Interviewer: The target is a cupin domain protein from Christensenella: MERQGLNKKAEKGNKMKLLIQDWKDGLIDGVEVQMINEVRPTGDYFDWRPSDIVTKFATNEISGGLVEGRFKPIEYDEVEYHIDAEVFYFVSGEGVMLFCDLREGEAVPESYVMLRVKAGMQISVSPGKAHFVPISTNRSEPVKAAVVSPKMEALMVPLKERAEA

The starting minibinder is: SLFREAVRLIDQFIRARREQAAAGDEELAQLFYEAASKLMRAAKNQTEDTEEELRELIAELAEVLEGYEDGSKSREELIEEAKEILEAH

Here is the predicted structure of the unmutated complex.
Amino acid sequence: MERQGLNKKAEKGNKMKLLIQDWKDGLIDGVEVQMINEVRPTGDYFDWRPSDIVTKFATNEISGGLVEGRFKPIEYDEVEYHIDAEVFYFVSGEGVMLFCDLREGEAVPESYVMLRVKAGMQISVSPGKAHFVPISTNRSEPVKAAVVSPKMEALMVPLKERAEA
Amino acid sequence: SLFREAVRLIDQFIRARREQAAAGDEELAQLFYEAASKLMRAAKNQTEDTEEELRELIAELAEVLEGYEDGSKSREELIEEAKEILEAH
């Protein structure tokens, strides 16, 4: 990092460079991930690809949406969190998603995880677990996920240290 | 700041809700969920004109949460107070 007038390596920590990680059990507290890609013929015209993830919502008014992340430099300046769970079903493309812990209302940089995401992946995010939308790693194709959640607010939290990959 | 205080309180209510749901107290768990939801909406929509409203909501809900955490308020007191605050705001 180059700054005119500053010669000290920053305790300022304006950014943190992360490796993009593949999922493994226990990688991210409060997050469950499974590839829903096991094919078991269950009929003559369809396949069933079951998941082992069970998500409990605090309300019975369930909605959701579709998130589409386009290609750009992998840089996150903020995360969001919700008071209930949120489930992502990645349907196309490939990319990354940032997760982190909050402590006293602030993101904890030591907890940053830049997770590789791709079609066939299911991600269940626990209430209060900070994350943000996917960024595509493919210039030619966005990364897309169907989202299942209650209708609920997102509270945005700025990152003191930008997360980059 | 009021934003950080609100987020801190929201996190505590999320945790308290989980504790009561695990204990089988669905009524109290639901009230804690609604408290967290109200705080989140107030914090997200906060402006200079609504700063005092957010401060009051934080102060009142913080008292409920403190009474829950230190055991100084009964279940019935927590329910009654939370309902009153949520209805007033």
């Amino acid at each position: 990092m180059e700054r005119q007038g500053l010669n000290k390596k920053a305790e300022k920590g304006n950014k943190m460079k992360l490796l993009i990680q593949d999922w493994k059990d226990g990688l991210i507290d409060g997050v469950e991930v499974q590839m829903i890609n096991e094919v078991r013929p269950t009929g003559d015209y369809f396949d069933w690809r079951p998941s082992d993830i069970v998500t409990k919502f605090a309300t019975n008014e369930i909605s959701g949406g579709l998130v589409e992340g386009r290609f750009k430099p992998i840089e996150y300046d903020e995360v969001e969190y919700h008071i209930d769970a949120e489930v992502f079903y990645f349907v196309s493309g490939e990319g990354v998603m940032l997760f982190c812990d909050l402590r006293e209302g602030e993101a904890v940089p030591e907890s940053y995880v830049m997770l590789r995401v791709k079609a066939g992946m299911q991600i269940s995010v626990s209430p209060g677990k900070a994350h943000f939308v996917p960024i595509s790693t493919n210039r030619s194709e966005p990364v897309k996920a169907a989202v299942v959640s209650p209708k609920m607010e997102a509270l945005m939290v700025p990152l003191k240290e930008r997360a980059e990959a | 700041s009021l934003f950080r205080e609100a987020v801190r309180l929201i996190d505590q209510f999320i945790r308290a809700r989980r504790e009561q749901a695990a204990a089988g107290d669905e009524e109290l768990a639901q009230l804690f969920y609604e408290a967290a939801s109200k705080l989140m909406r107030a914090a997200k929509n906060q402006t200079e004109d609504t700063e005092e409203e957010l401060r009051e909501l934080i102060a009142e809900l913080a008292e409920v949460l403190e009474g829950y955490e230190d055991g100084s308020k009964s279940r019935e007191e927590l329910i009654e107070e939370a309902k009153e605050i949520l209805e007033a705001h």

Designer: All structures and outcomes here come from computation, not from experiment.

Interviewer: The first candidate makes the binder substitutions R4->Q and Y33->V. R4 forms a salt bridge with target E106, and Y33 rests against target A58, I83 and D84. What happens?

Designer: It ranks lower than the start, and no reliable bound arrangement emerges. Losing the charge pair or the broad aromatic surface could each be responsible.

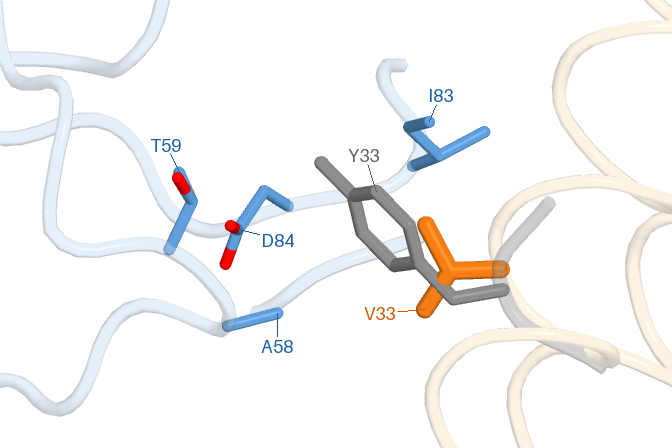
Binder Y33->V near target A58, I83 and D84, with the old side chain gray, the new one orange and target residues blue. Here and below, any dashes link polar atoms that lie close in one sampled model; a bond that most other predictions lack is treated as absent in the text.

Interviewer: What about R18->Q with K44->R? Binder R18 only grazes target P127, while K44 pairs with target E153.

Designer: The ranking is essentially unchanged, so the starting design stays. Q18 remains peripheral and R44 keeps the salt bridge, suggesting that either positive side chain serves there.

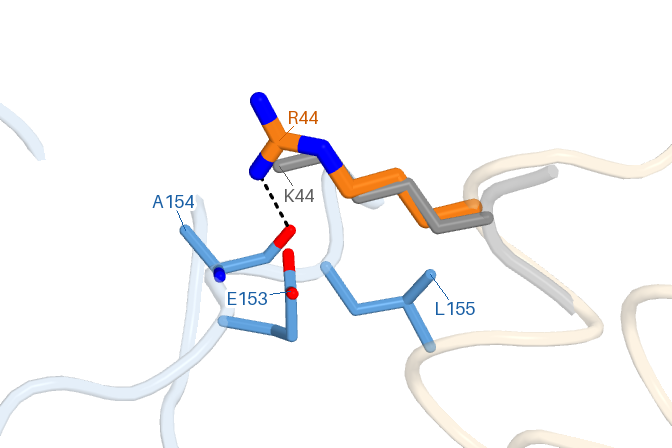
Binder K44->R beside target E153, A154 and L155.

Interviewer: And F3->R alone? That phenylalanine, in the binder's first helix, lies against target L155.

Designer: It ranks about level and is not kept. Arginine still contacts L155, probably through its hydrocarbon stem, and hydrogen-bonds to the backbone of target M156. Binder Y33 also gains a hydrogen bond to target D84, without evident benefit.

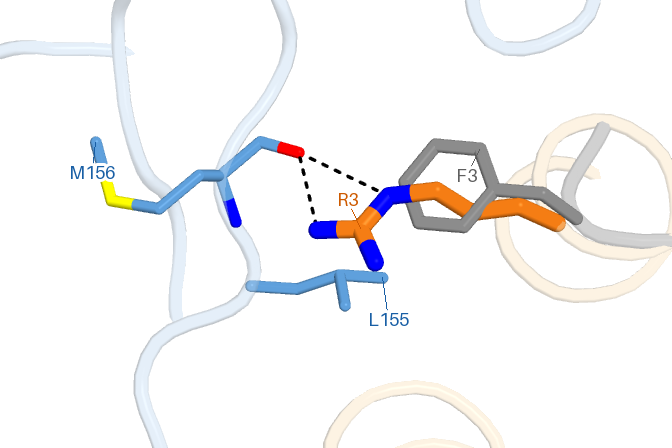
Binder F3->R next to target L155 and M156.

Interviewer: How do D11->N and R17->K fare? Binder D11 brushes target Y81, and R17 leans on target A58.

Designer: They are predicted to weaken binding greatly, leaving no dependable placement. The modest original contacts do not explain so large a drop.

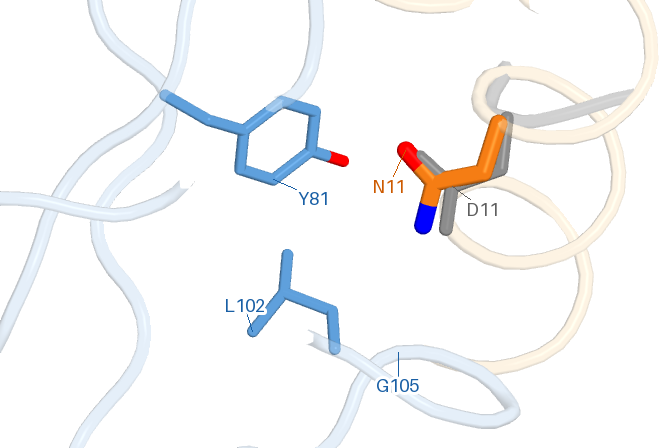
Binder D11->N near target Y81, L102 and G105.

Interviewer: Suppose D11->N comes with Y33->F, which removes the hydroxyl from the binder ring touching target A58, I83 and D84.

Designer: That also ranks far lower, with no trustworthy complex. The shared D11->N is a suspect, but it never appears alone, and the hydroxyl may matter too.

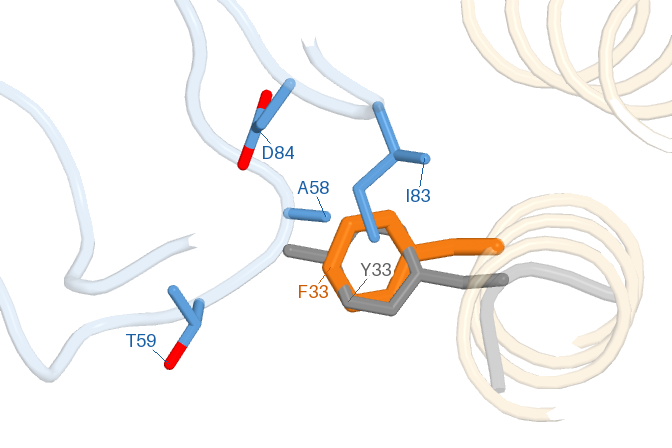
Binder Y33->F beside target A58, I83 and D84.

Interviewer: What of R8->K with R18->L? These binder arginines make only glancing contact with target E104 and P127, respectively.

Designer: This candidate ranks higher and becomes the best design so far. K8 forms a salt bridge with E104, while L18 has no consistent contact. Binder R4 also settles against target G105, and binder A43 against target L155. The new charge pair plausibly helps, though neither substitution is isolated.

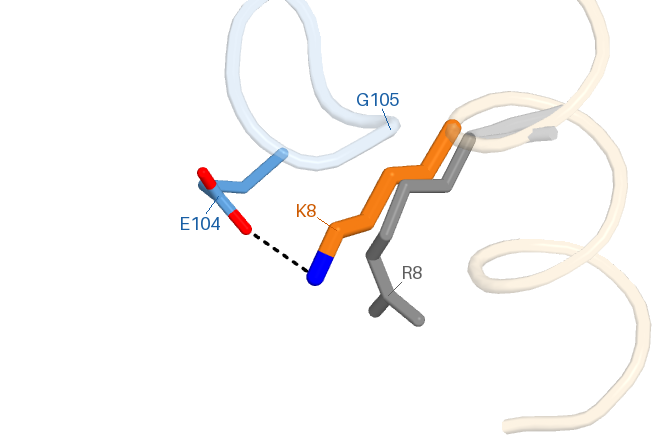
Binder R8->K near target E104 and G105.

Interviewer: Building on that, what do A36->W and M40->Y do in the binder's second helix? A36 touches target I83, and M40 spans target Y81, H82, I83, E153 and L155.

Designer: Predicted binding is much weaker, and the binder cannot be placed with confidence. Two bulky rings probably overcrowd a closely fitted surface.

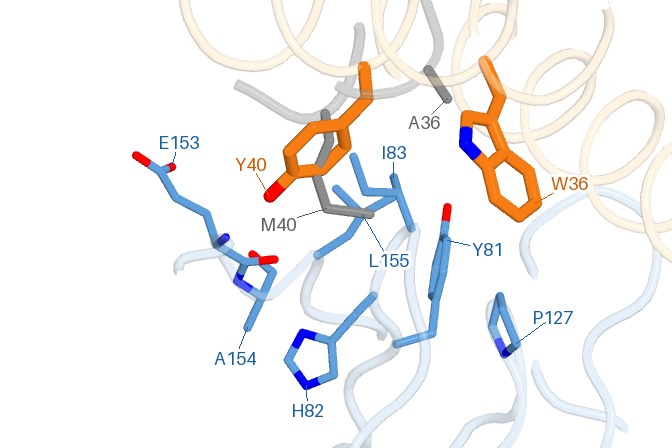
Binder M40->Y and A36->W around target Y81, I83, E153 and L155.

Interviewer: And R4->Y with K44->S? Binder R4 touches target G105 and forms a salt bridge with E106, while binder K44 forms one with target E153.

Designer: The pair ranks far worse, without a credible bound position. Both substitutions remove a positive charge facing a glutamate, which likely costs the interface its electrostatic anchors.

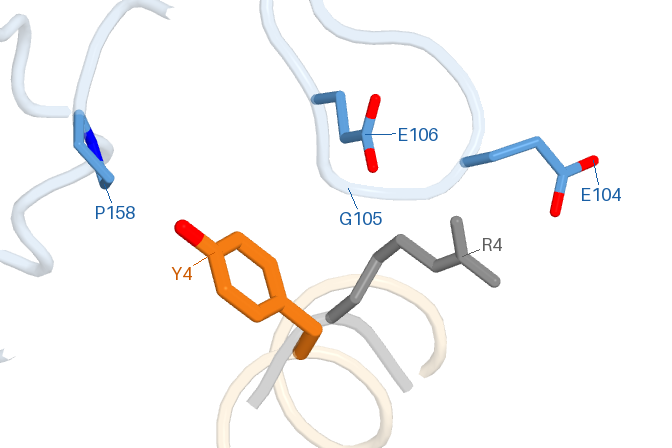
Binder R4->Y near target E104, G105 and E106.

Interviewer: How about I14->Y with S37->F? Binder I14 nestles among target Y81, I83 and P127, and S37 just reaches I83.

Designer: This ranks much lower, and its geometry is uncertain. Either aromatic ring may be too large for the space around target I83.

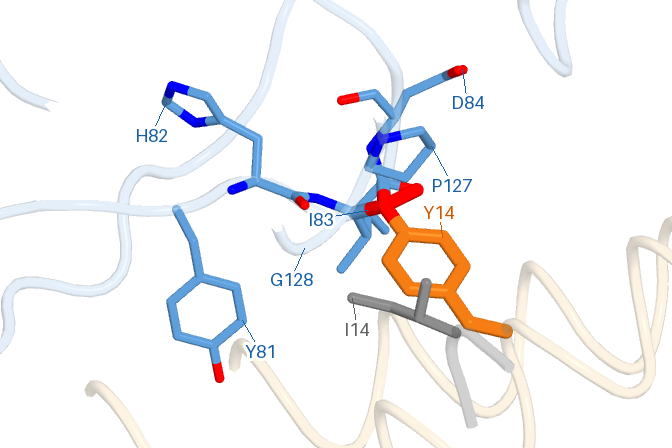
Binder I14->Y among target Y81, I83 and P127.

Interviewer: What does V7->N do alone? The binder's valine sits against target Y81 and G105.

Designer: It is predicted to strengthen binding and is carried forward. Asparagine keeps both contacts and adds hydrogen bonds to Y81 and the G105 backbone, while binder M40 now also reaches target A154. The small amide apparently satisfies polar groups that valine can only cover.

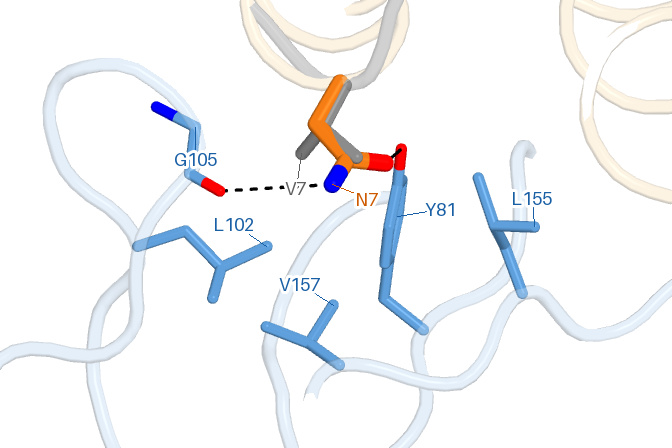
Binder V7->N beside target Y81 and G105.

Interviewer: From there, what about I14->R with A43->S? Binder I14 still contacts target Y81, I83 and P127, and A43 meets target L155.

Designer: The candidate is predicted to bind far more weakly, with no reliable arrangement. Placing a charge and a hydroxyl against largely nonpolar surfaces is a likely cause.

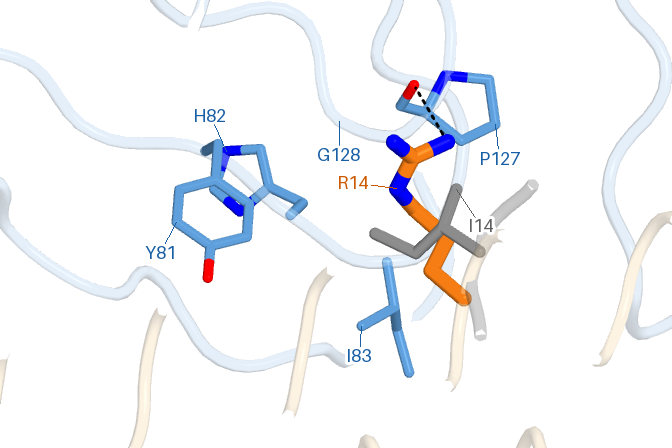
Binder I14->R near target Y81, I83 and P127.

Interviewer: And I14->T at that same patch, together with F3->W, where the binder touches target L155?

Designer: It ranks far lower and yields no dependable contacts. Threonine branches like isoleucine but is smaller and more polar, so it may cover the patch poorly. The tryptophan's bulk could also contribute.

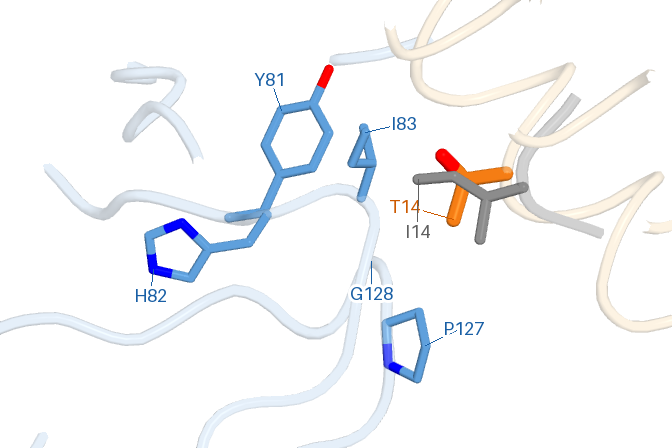
Binder I14->T facing target Y81, I83 and P127.

Interviewer: What if I14->Y and A36->W are combined? Both original binder residues contact target I83.

Designer: Again the ranking is far worse, with no convincing complex, and crowding seems likely. Every candidate replacing I14 drops sharply, although each carries a second substitution.

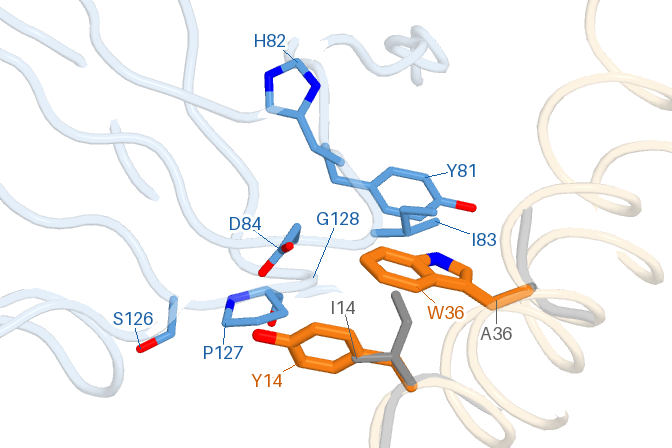
Binder I14->Y and A36->W, laid onto the earlier design's pose, near target Y81, I83 and P127.

Interviewer: How do D11->L and A21->Q fare? Neither binder residue consistently touches the target in the best design so far.

Designer: This candidate is predicted to bind more tightly, and both are kept. L11 fits against target Y81, L102 and G128, while Q21 only skims target K56. Binder R17 trades its contact with target A58 for a hydrogen bond to the I83 backbone. Leucine probably supplies nonpolar contact that aspartate and asparagine cannot, though Q21 may share the credit.

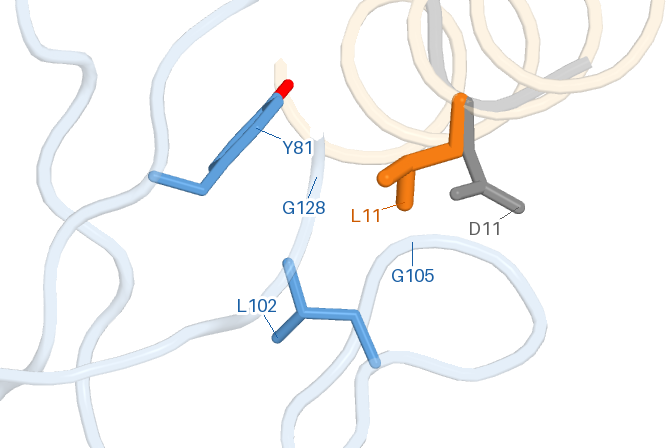
Binder D11->L among target Y81, L102 and G128.

Interviewer: And M40->V? The binder's methionine now reaches target Y81, H82, I83, E153, A154 and L155.

Designer: It ranks lower and is dropped. Valine retains only E153 and L155. Binder N7 also loses its hydrogen bond to target G105, although binder K44 gains contact with L155. Valine seems too short to bridge both stretches of the target.

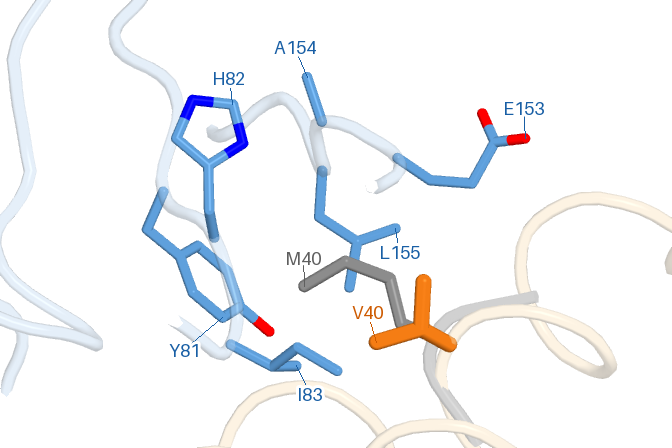
Binder M40->V near target Y81, I83, E153 and L155.

Interviewer: Which design is best overall?

Designer: The one carrying V7->N, R8->K, D11->L, R18->L and A21->Q. It ranks far higher than the start and has a confidently predicted interface: SLFREANKLILQFIRARLEQQAAGDEELAQLFYEAASKLMRAAKNQTEDTEEELRELIAELAEVLEGYEDGSKSREELIEEAKEILEAH

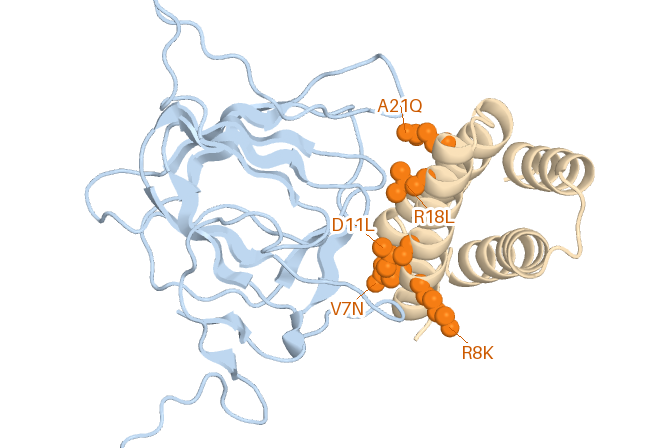
The final complex, with the target pale blue, the binder pale orange and side chains differing from the start as orange spheres.

Interviewer: So what does this target want from a binder?

Designer: The predictions favor a snug nonpolar center over target Y81 and I83, built from binder I10, L11, I14, a small A36 and a long, flexible M40. Around it, binder Y33 covers target A58, I83 and D84, binder F3 and A43 meet target L155, and binder L18 now rests on target P127.

They also favor well-placed polar partners: a small amide at binder position 7 for target Y81 and G105, and positive side chains at 4, 8, 17 and 44 for target E106, E104, D84 and E153, respectively.

They disfavor shortening binder M40 to valine. Judging from paired substitutions, they also argue against large rings at 14, 36 and 40, polar replacements at 14, asparagine at 11, replacing Y33, and removing the charges at 4 and 44.